The site on this bacterial Imm45 family immunity protein posed a problem of mixed chemistry. Built largely from loops, it placed aromatic and aliphatic side chains among acidic and basic ones, so a binder had to cover nonpolar surface while accommodating nearby charges and backbone groups. The binder was an antibody Fv. All structures and binding effects described here were model predictions, and experiments might show otherwise.

Target sequence: MTANNELVYKSNLKHTLGGDGNRRNAGIEPKDSLKLLIMKLIDHIEKYISRGTVFRLPATWPYEEQVDFMVFETQDDERPYGLIVSSGYKAGLILVKLPAECSLIETRGLSTQWIIDNWAKWIYPECDVSDVYVLERYIATPVD

Starting design: VH: DVQLQESGPSLVKPSQTLSLTCSVTGDYNEYAPYSWIRKFPGNRLEYMGYVDFETDAEYNPSLKSRISITRDTSKNQYYLDLNSVTTEDTATYYCANHFLRYWGQGTLVTVSA VL: DIVLTQSPATLSVTPGNSVSLSCRASQSVSRRLHWYQQKSHESPRLLIKYDSKLASGIPSRFRGRGRGTRFRLSINSVETEDFGMYFCQQTTKFPLTFGGGTKLEIK

The two are predicted to dock like this:
């Protein structure tokens, strides 16, 4: 559909379709919502981190300049959570499955403090934990 | 603590395949990739390549299709095969973890008729 | 491939004095340059990651500085245990490459 000819029997009812019907701007999501989803890990106030949470951090080869690791649940009580690479060429590869100590006993989630204390040993020593950002969930990129 | 140990023949004849094993202990992350590096006489280091968990590997183009790096996760072992060796492949061979923080002791391999 | 050129090839120093070693990259490696020490009959040991971050257990007399194409490793008040080979290494572009090394020896 071309912008020039949005001619229909008008519907003089414009509330159904906006002016140029062939161009839809799917970026309606508020910008403030995106800002609220990105915080440093060391400033994370919740004591737990849920599955689907993304750690975004500076990286080196074989990753790009920045890499995302996403938290996933396993079905293994000895290694209840893991991190999977969720960006770039290596996306889809498991980074690590974490030991049972990673779980916060009171809730279903990773212990924030355990992740911070064990970042270098268990997760990614090439990045200082103070440079890690947390996205509470992955937000899909709009498709035009 | 992660410890690595290379093993294999110390003498290989030209045109043969050089095969080495890296045995890893103390690494609780079975998903970690491992690398092979060699040091020639004269102290030149060459990064040879690595293998990750899904047996994806990347190799130094200088070694082209002569090199194969593989793993056996159940044994926590990593293998280097270098085909069609010449005397120029004489070197000390090291395995190392992905970020080159932990290295094995190295094994000298001499290629000689 | 990114070529790393180290200079000098050999550096003689009396213990207690300070030294500086150079590594120059053929193209920018940003801050993804690392330093290793290798003593006789030993494996390489990581000293510095990302141009300036000391690896665990490395004495503070070691210091790295640089970015882009020019990097230096400094050793303040060299100790007898510091003699050996020093290599720079980049992780910006595959294949990973090492410099040709600088031999630090007693004067």
């Amino acid at each position: 559909m071309t912008a020039n000819n949005e001619l229909v029997y008008k519907s003089n009812l414009k509330h159904t379709l906006g002016g140029d019907g062939n161009r839809r701007n799917a970026g309606i999501e508020p910008k403030d919502s995106l800002k609220l989803l990105i915080m440093k890990l060391i400033d994370h106030i919740e004591k737990y981190i849920s599955r689907g949470t993304v750690f975004r951090l500076p990286a080196t080869w074989p990753y790009e300049e920045q890499v995302d690791f996403m938290v996933f649940e396993t079905q293994d009580d000895e290694r209840p959570y893991g991190l999977i690479v969720s960006s770039g060429y290596k996306a889809g590869l498991i980074l690590v499955k974490l030991p049972a100590e990673c779980s916060l006993i009171e809730t279903r989630g990773l212990s924030t403090q355990w992740i911070i204390d064990n970042w270098a040993k268990w997760i990614y020593p090439e990045c200082d934990v103070s440079d890690v950002y947390v996205l509470e969930r992955y937000i899909a990129t709009p498709v035009d | 603590d992660v410890q690595l140990q290379e093993s294999g023949p110390s003498l290989v004849k030209p045109s043969q395949t050089l095969s080495l094993t890296c045995s890893v202990t103390g690494d609780y992350n079975e998903y970690a990739p491992y690398s092979w590096i060699r040091k020639f006489p004269g102290n030149r280091l060459e990064y040879m390549g690595y293998v990750d968990f899904e047996t994806d590997a990347e190799y130094n183009p200088s070694l082209k299709s002569r090199i194969s790096i593989t793993r056996d996760t159940s044994k926590n072992q990593y293998y280097l095969d270098l085909n069609s060796v010449t005397t120029e492949d004489t070197a000390t061979y090291y395995c190392a973890n992905h970020f080159l923080r932990y290295w094995g002791q190295g094994t000298l391999v001499t290629v000689s008729a | 491939d990114i070529v790393l050129t180290q200079s000098p090839a050999t550096l003689s120093v009396t213990p207690g004095n300070s030294v500086s070693l150079s590594c120059r990259a053929s193209q920018s490696v940003s801050r993804r340059l690392h330093w290793y020490q290798q003593k006789s009959h030993e494996s390489p040991r990581l000293l510095i990651k990302y141009d300036s971050k000391l690896a665990s257990g490395i004495p503070s007399r070691f210091r790295g500085r640089g970015r882009g194409t020019r990097f230096r490793l400094s050793i303040n008040s060299v100790e007898t245990e510091d003699f050996g080979m020093y290599f720079c290494q980049q992780t910006t572009k595959f294949p990973l490459t090492f410099g040709g090394g600088t031999k630090l020896e007693i004067k």

Residues were numbered sequentially along each chain, with binder residues marked heavy or light. Each variant was made from, and compared with, the best design up to that point, called the parent.

The heavy F53Y/light Y50H change increased the binder's predicted affinity. Heavy F53 had made no steady contact, whereas tyrosine lay against target L93 and I94 and hydrogen-bonded to the I94 backbone. Light Y50 had rested on target T60 and E126; histidine gave up T60 but added a hydrogen bond to the E126 backbone. Either new bond could have helped, although the swaps were not tested apart. Both were carried forward.

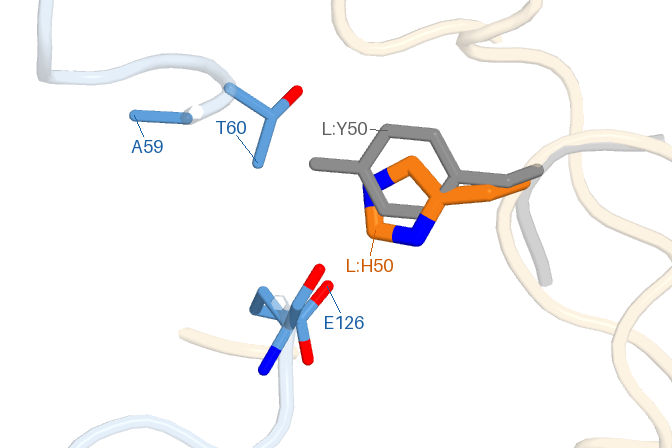
Light Y50H beside target A59, T60 and E126, with the old side chain in gray, the new one in orange and target residues in blue. In every panel, a dashed line is a polar contact in that particular model; only those that persist from model to model count as bonds in the text.

For the heavy N29S variant, the computed strength of binding shrank sharply. Asparagine had hydrogen-bonded to the backbone of target L95 and leaned on V96, while the shorter serine only grazed them. Heavy Y31 and Y53 also lost their hydrogen bonds to the target, suggesting that the amide helped hold several residues against this strand.

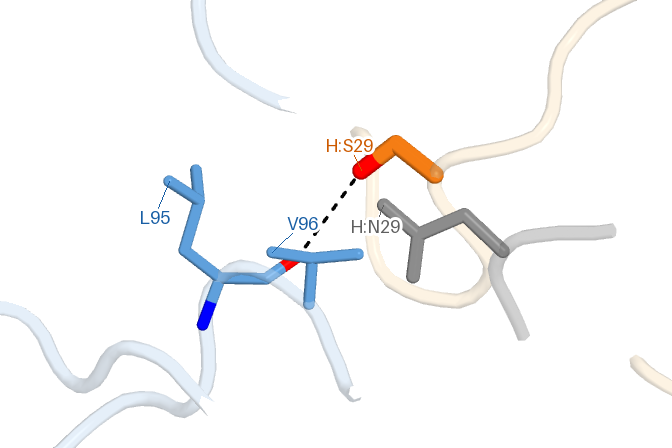
Heavy N29S beside target L95 and V96.

Heavy Y53M/F99R rendered the binder far less potent at binding in the model. Methionine lost the tyrosine's hold on target L93 and I94. Arginine still covered target Y124, P125 and E126, as phenylalanine had, and formed a salt bridge with E126, but heavy R101 lost its own bridge to that residue and its contacts with target P125. One ion pair seemed merely to replace another there, and either missing ring could have accounted for the decline.

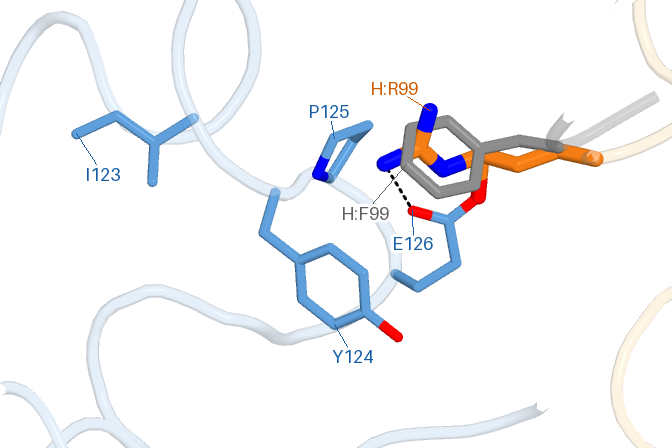
Heavy F99R beside target I123, Y124, P125 and E126.

Due to heavy Y31Q/light R32L, the predicted interaction was severely undermined. Glutamine touched target I94 and L95 but lacked the tyrosine's packing and hydrogen bond with K97. Light R32 had formed a salt bridge with target E65 and hydrogen bonds to the A59 and E65 backbones, none of which leucine could supply, and it left target T60 only lightly touched. Since both chains lost contacts, neither swap could be blamed alone.

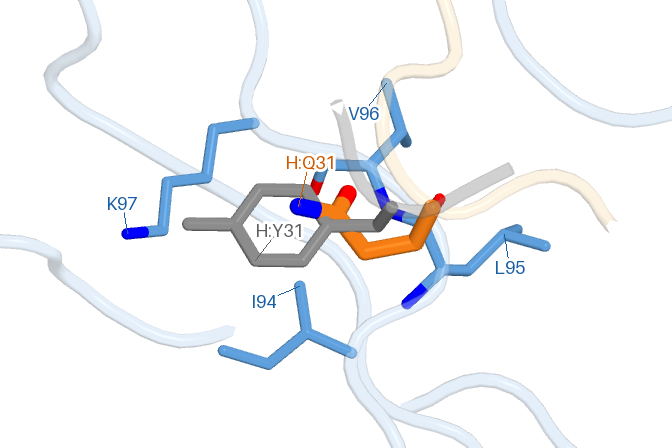
Heavy Y31Q beside target I94, L95, V96 and K97.

Relative to the parent, heavy Y50R/F99M was predicted to strongly disfavor complex formation. Heavy Y50 had lain against target W61 and hydrogen-bonded to K90, while heavy F99 had covered target Y124 through E126. The variant could not be placed reliably on the target, so its contacts offered no explanation. Removing two rings and bringing a positive charge near a lysine were plausible costs.

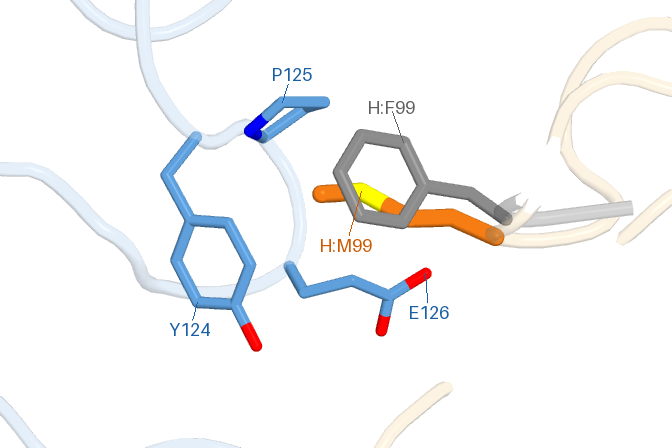
Heavy F99M with target Y124, P125 and E126.

The light T91M change did not appreciably alter predicted affinity. Methionine traded the threonine side chain's hydrogen bond to target T60 for packing against T60 and W61, and the backbone hydrogen bonds to both persisted. The main chain appeared to matter more here than the hydroxyl. The parent was retained.

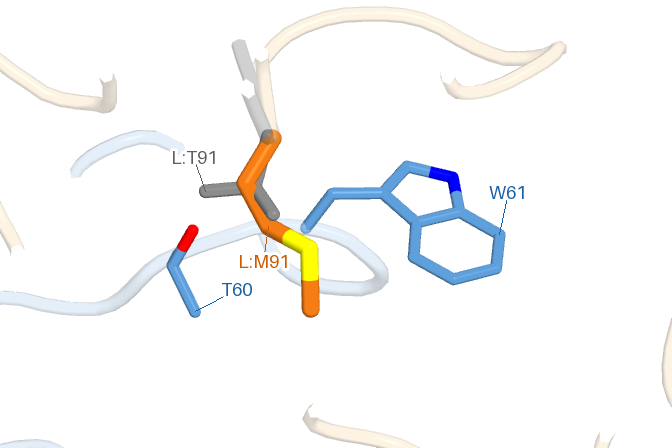
Light T91M beside target T60 and W61.

For the heavy Y50L/light L96F variant, modelled binding weakened greatly. Both original residues had touched target W61, and the tyrosine had also bonded to target K90. No dependable arrangement of the complex emerged, leaving the cause uncertain. Both variants lacking heavy Y50 thus fared poorly, consistent with a need for its ring or hydroxyl, although each carried a second swap.

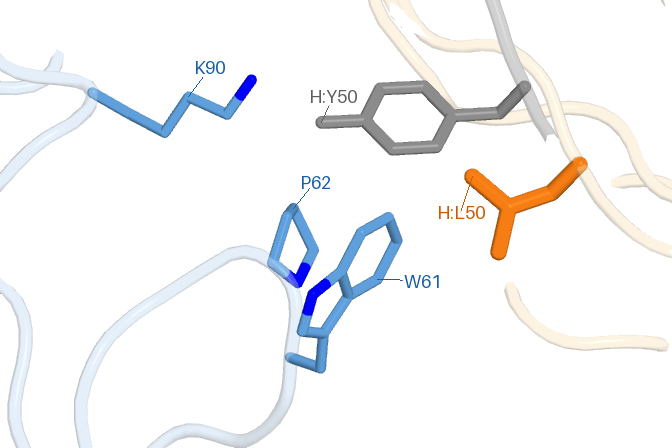
Heavy Y50L with target W61, P62 and K90.

Heavy Y31F/light H50N left the binder's predicted potency about the same. Phenylalanine lost the hydrogen bond to target K97 but still lay against I94 and K97, and also reached V96. Asparagine lost the histidine's packing on target E126 while preserving the bond to its backbone. Unless the swaps offset each other, the heavy Y31 hydroxyl and the light H50 ring were dispensable. Neither swap was kept.

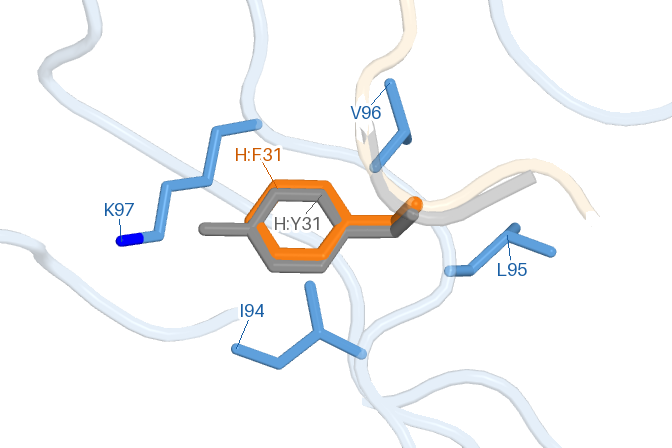
Heavy Y31F beside target I94, L95, V96 and K97.

Due to heavy Y31G, the computed interaction was badly undermined. Glycine made a backbone hydrogen bond with target L95 but had no side chain to cover I94 and K97. Heavy N29 also let go of target L95 and V96, and heavy Y53 of target L93. Set beside the tolerated phenylalanine, this single swap suggested that the ring both supplied packing and steadied its neighbors.

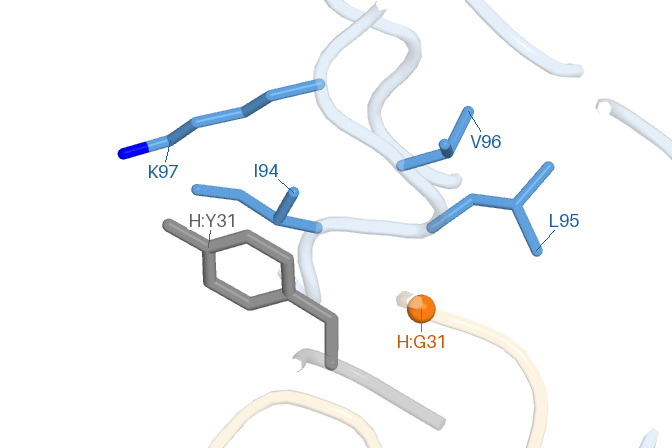
Heavy Y31G beside target I94, L95, V96 and K97.

Relative to the parent, light K53R/T91Q seemed to leave predicted complex formation essentially unaffected. Arginine rested against target D128 without the salt bridge that lysine had made. Glutamine, like methionine before it, lost the side-chain hydrogen bond to target T60 but kept the backbone bonds to T60 and W61, which probably explained its tolerance. The parent was unchanged.

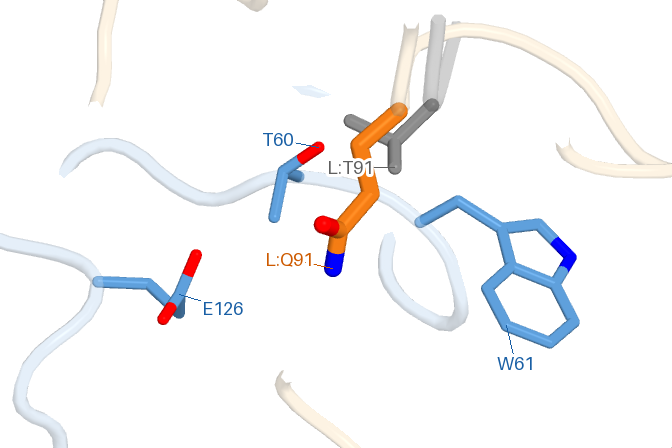
Light T91Q beside target T60, W61 and E126.

The heavy E54V/light T91R change raised the expected affinity. Valine touched target L93 as glutamate had, but offered that leucine an uncharged, nonpolar partner. Arginine gave up the hydrogen bonds to target T60, kept the backbone bond with W61 and formed a salt bridge with E126, while heavy R101 lost its bridge to E126 and its bond to the target P125 backbone. The gain could have come from either swap, and both entered the parent.

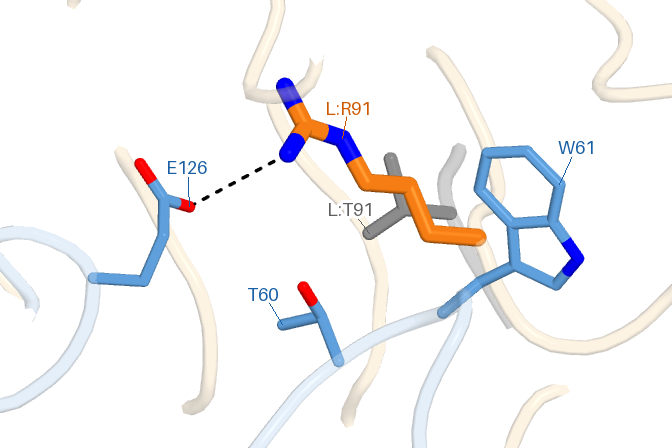
Light T91R beside target T60, W61 and E126.

For the heavy D27I/Y31W variant, predicted binding strength fell steeply. Aspartate had made no lasting contact, and isoleucine only brushed target K121. Tryptophan covered target I94, V96 and K97 without the tyrosine's hydrogen bond, much as the tolerated phenylalanine had, so the contacts did not explain the loss. The larger ring or the removal of aspartate might have disturbed the heavy-chain loop carrying both.

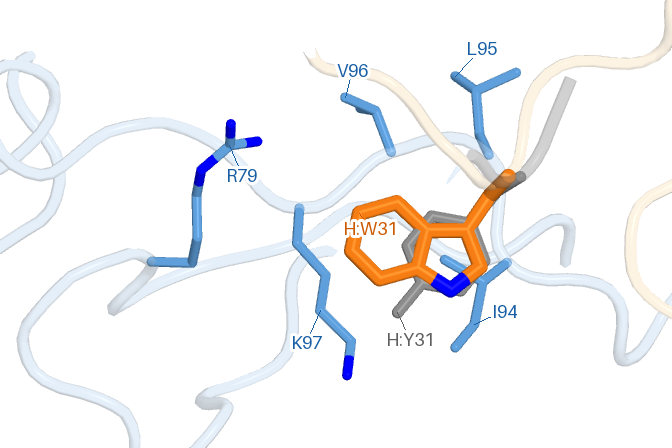
Heavy Y31W beside target R79, I94, L95, V96 and K97.

Light F94G rendered the binder more potent at binding in the prediction. Phenylalanine had pressed against target W61, which glycine scarcely reached. However, heavy E58 now lay against W61 and formed a salt bridge with target K90, and heavy Y50 gained contact with target P62. Removing the ring apparently made room for the heavy chain to fit more closely. The swap was carried forward.

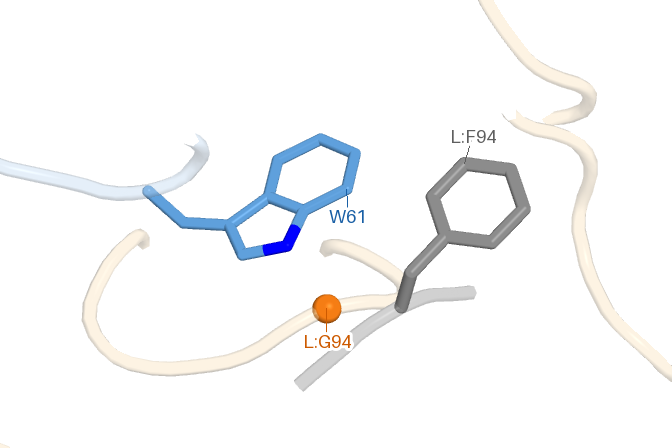
Light F94G beside target W61.

With light R91L/L96I, the modelled interaction was largely undisturbed. Leucine at light 91 kept the packing on target T60 and the backbone-to-backbone bond with W61, but lost the arginine's additional bond to W61 and its salt bridge with target E126. Isoleucine at light 96 still touched W61, although heavy E58 no longer did. The salt bridge therefore seemed unnecessary, which cautioned against crediting it for the earlier gain. These swaps were not adopted.

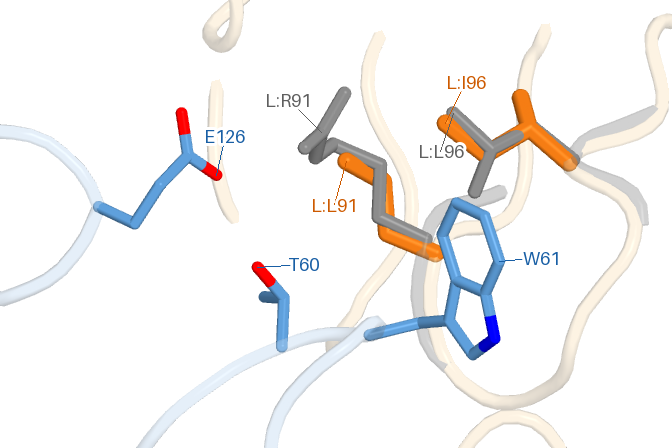
Light R91L/L96I beside target T60, W61 and E126.

The best design overall carried heavy F53Y/E54V and light Y50H/T91R/F94G. It was predicted to bind far better than the starting design, and its interface was modelled with confidence.

Final design: VH: DVQLQESGPSLVKPSQTLSLTCSVTGDYNEYAPYSWIRKFPGNRLEYMGYVDYVTDAEYNPSLKSRISITRDTSKNQYYLDLNSVTTEDTATYYCANHFLRYWGQGTLVTVSA VL: DIVLTQSPATLSVTPGNSVSLSCRASQSVSRRLHWYQQKSHESPRLLIKHDSKLASGIPSRFRGRGRGTRFRLSINSVETEDFGMYFCQQRTKGPLTFGGGTKLEIK

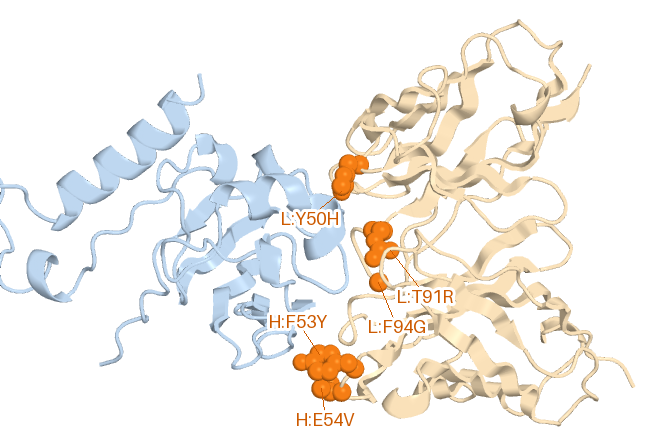
The whole final complex, with the target in pale blue, the binder in pale orange and side chains that differ from the start as orange spheres.

Along target L93 to K97, the predictions favored nonpolar cover combined with hydrogen bonds to the backbone. This meant asparagine at heavy 29, tyrosine or phenylalanine at heavy 31 and, on the evidence of paired swaps, tyrosine at heavy 53 and valine at heavy 54. Around target W61 and K90, they favored tyrosine at heavy 50, an aliphatic residue at light 96 and glycine at light 94, which appeared to let heavy E58 engage. The preferred designs also kept light R32 against target A59 and E65, heavy F99 over target Y124 to E126, and a side chain at light 50, histidine or asparagine, that could bond to the target E126 backbone. Light 91 accepted varied side chains, all of which preserved its backbone bond with target W61.

The clearest things to avoid were shortening heavy N29 and stripping the ring from heavy 31. Replacing heavy Y50, Y53 or F99 or light R32, or combining heavy D27I with Y31W, also accompanied large predicted losses, although these were seen only in paired swaps. An added salt bridge was not in itself a reliable sign of stronger predicted binding.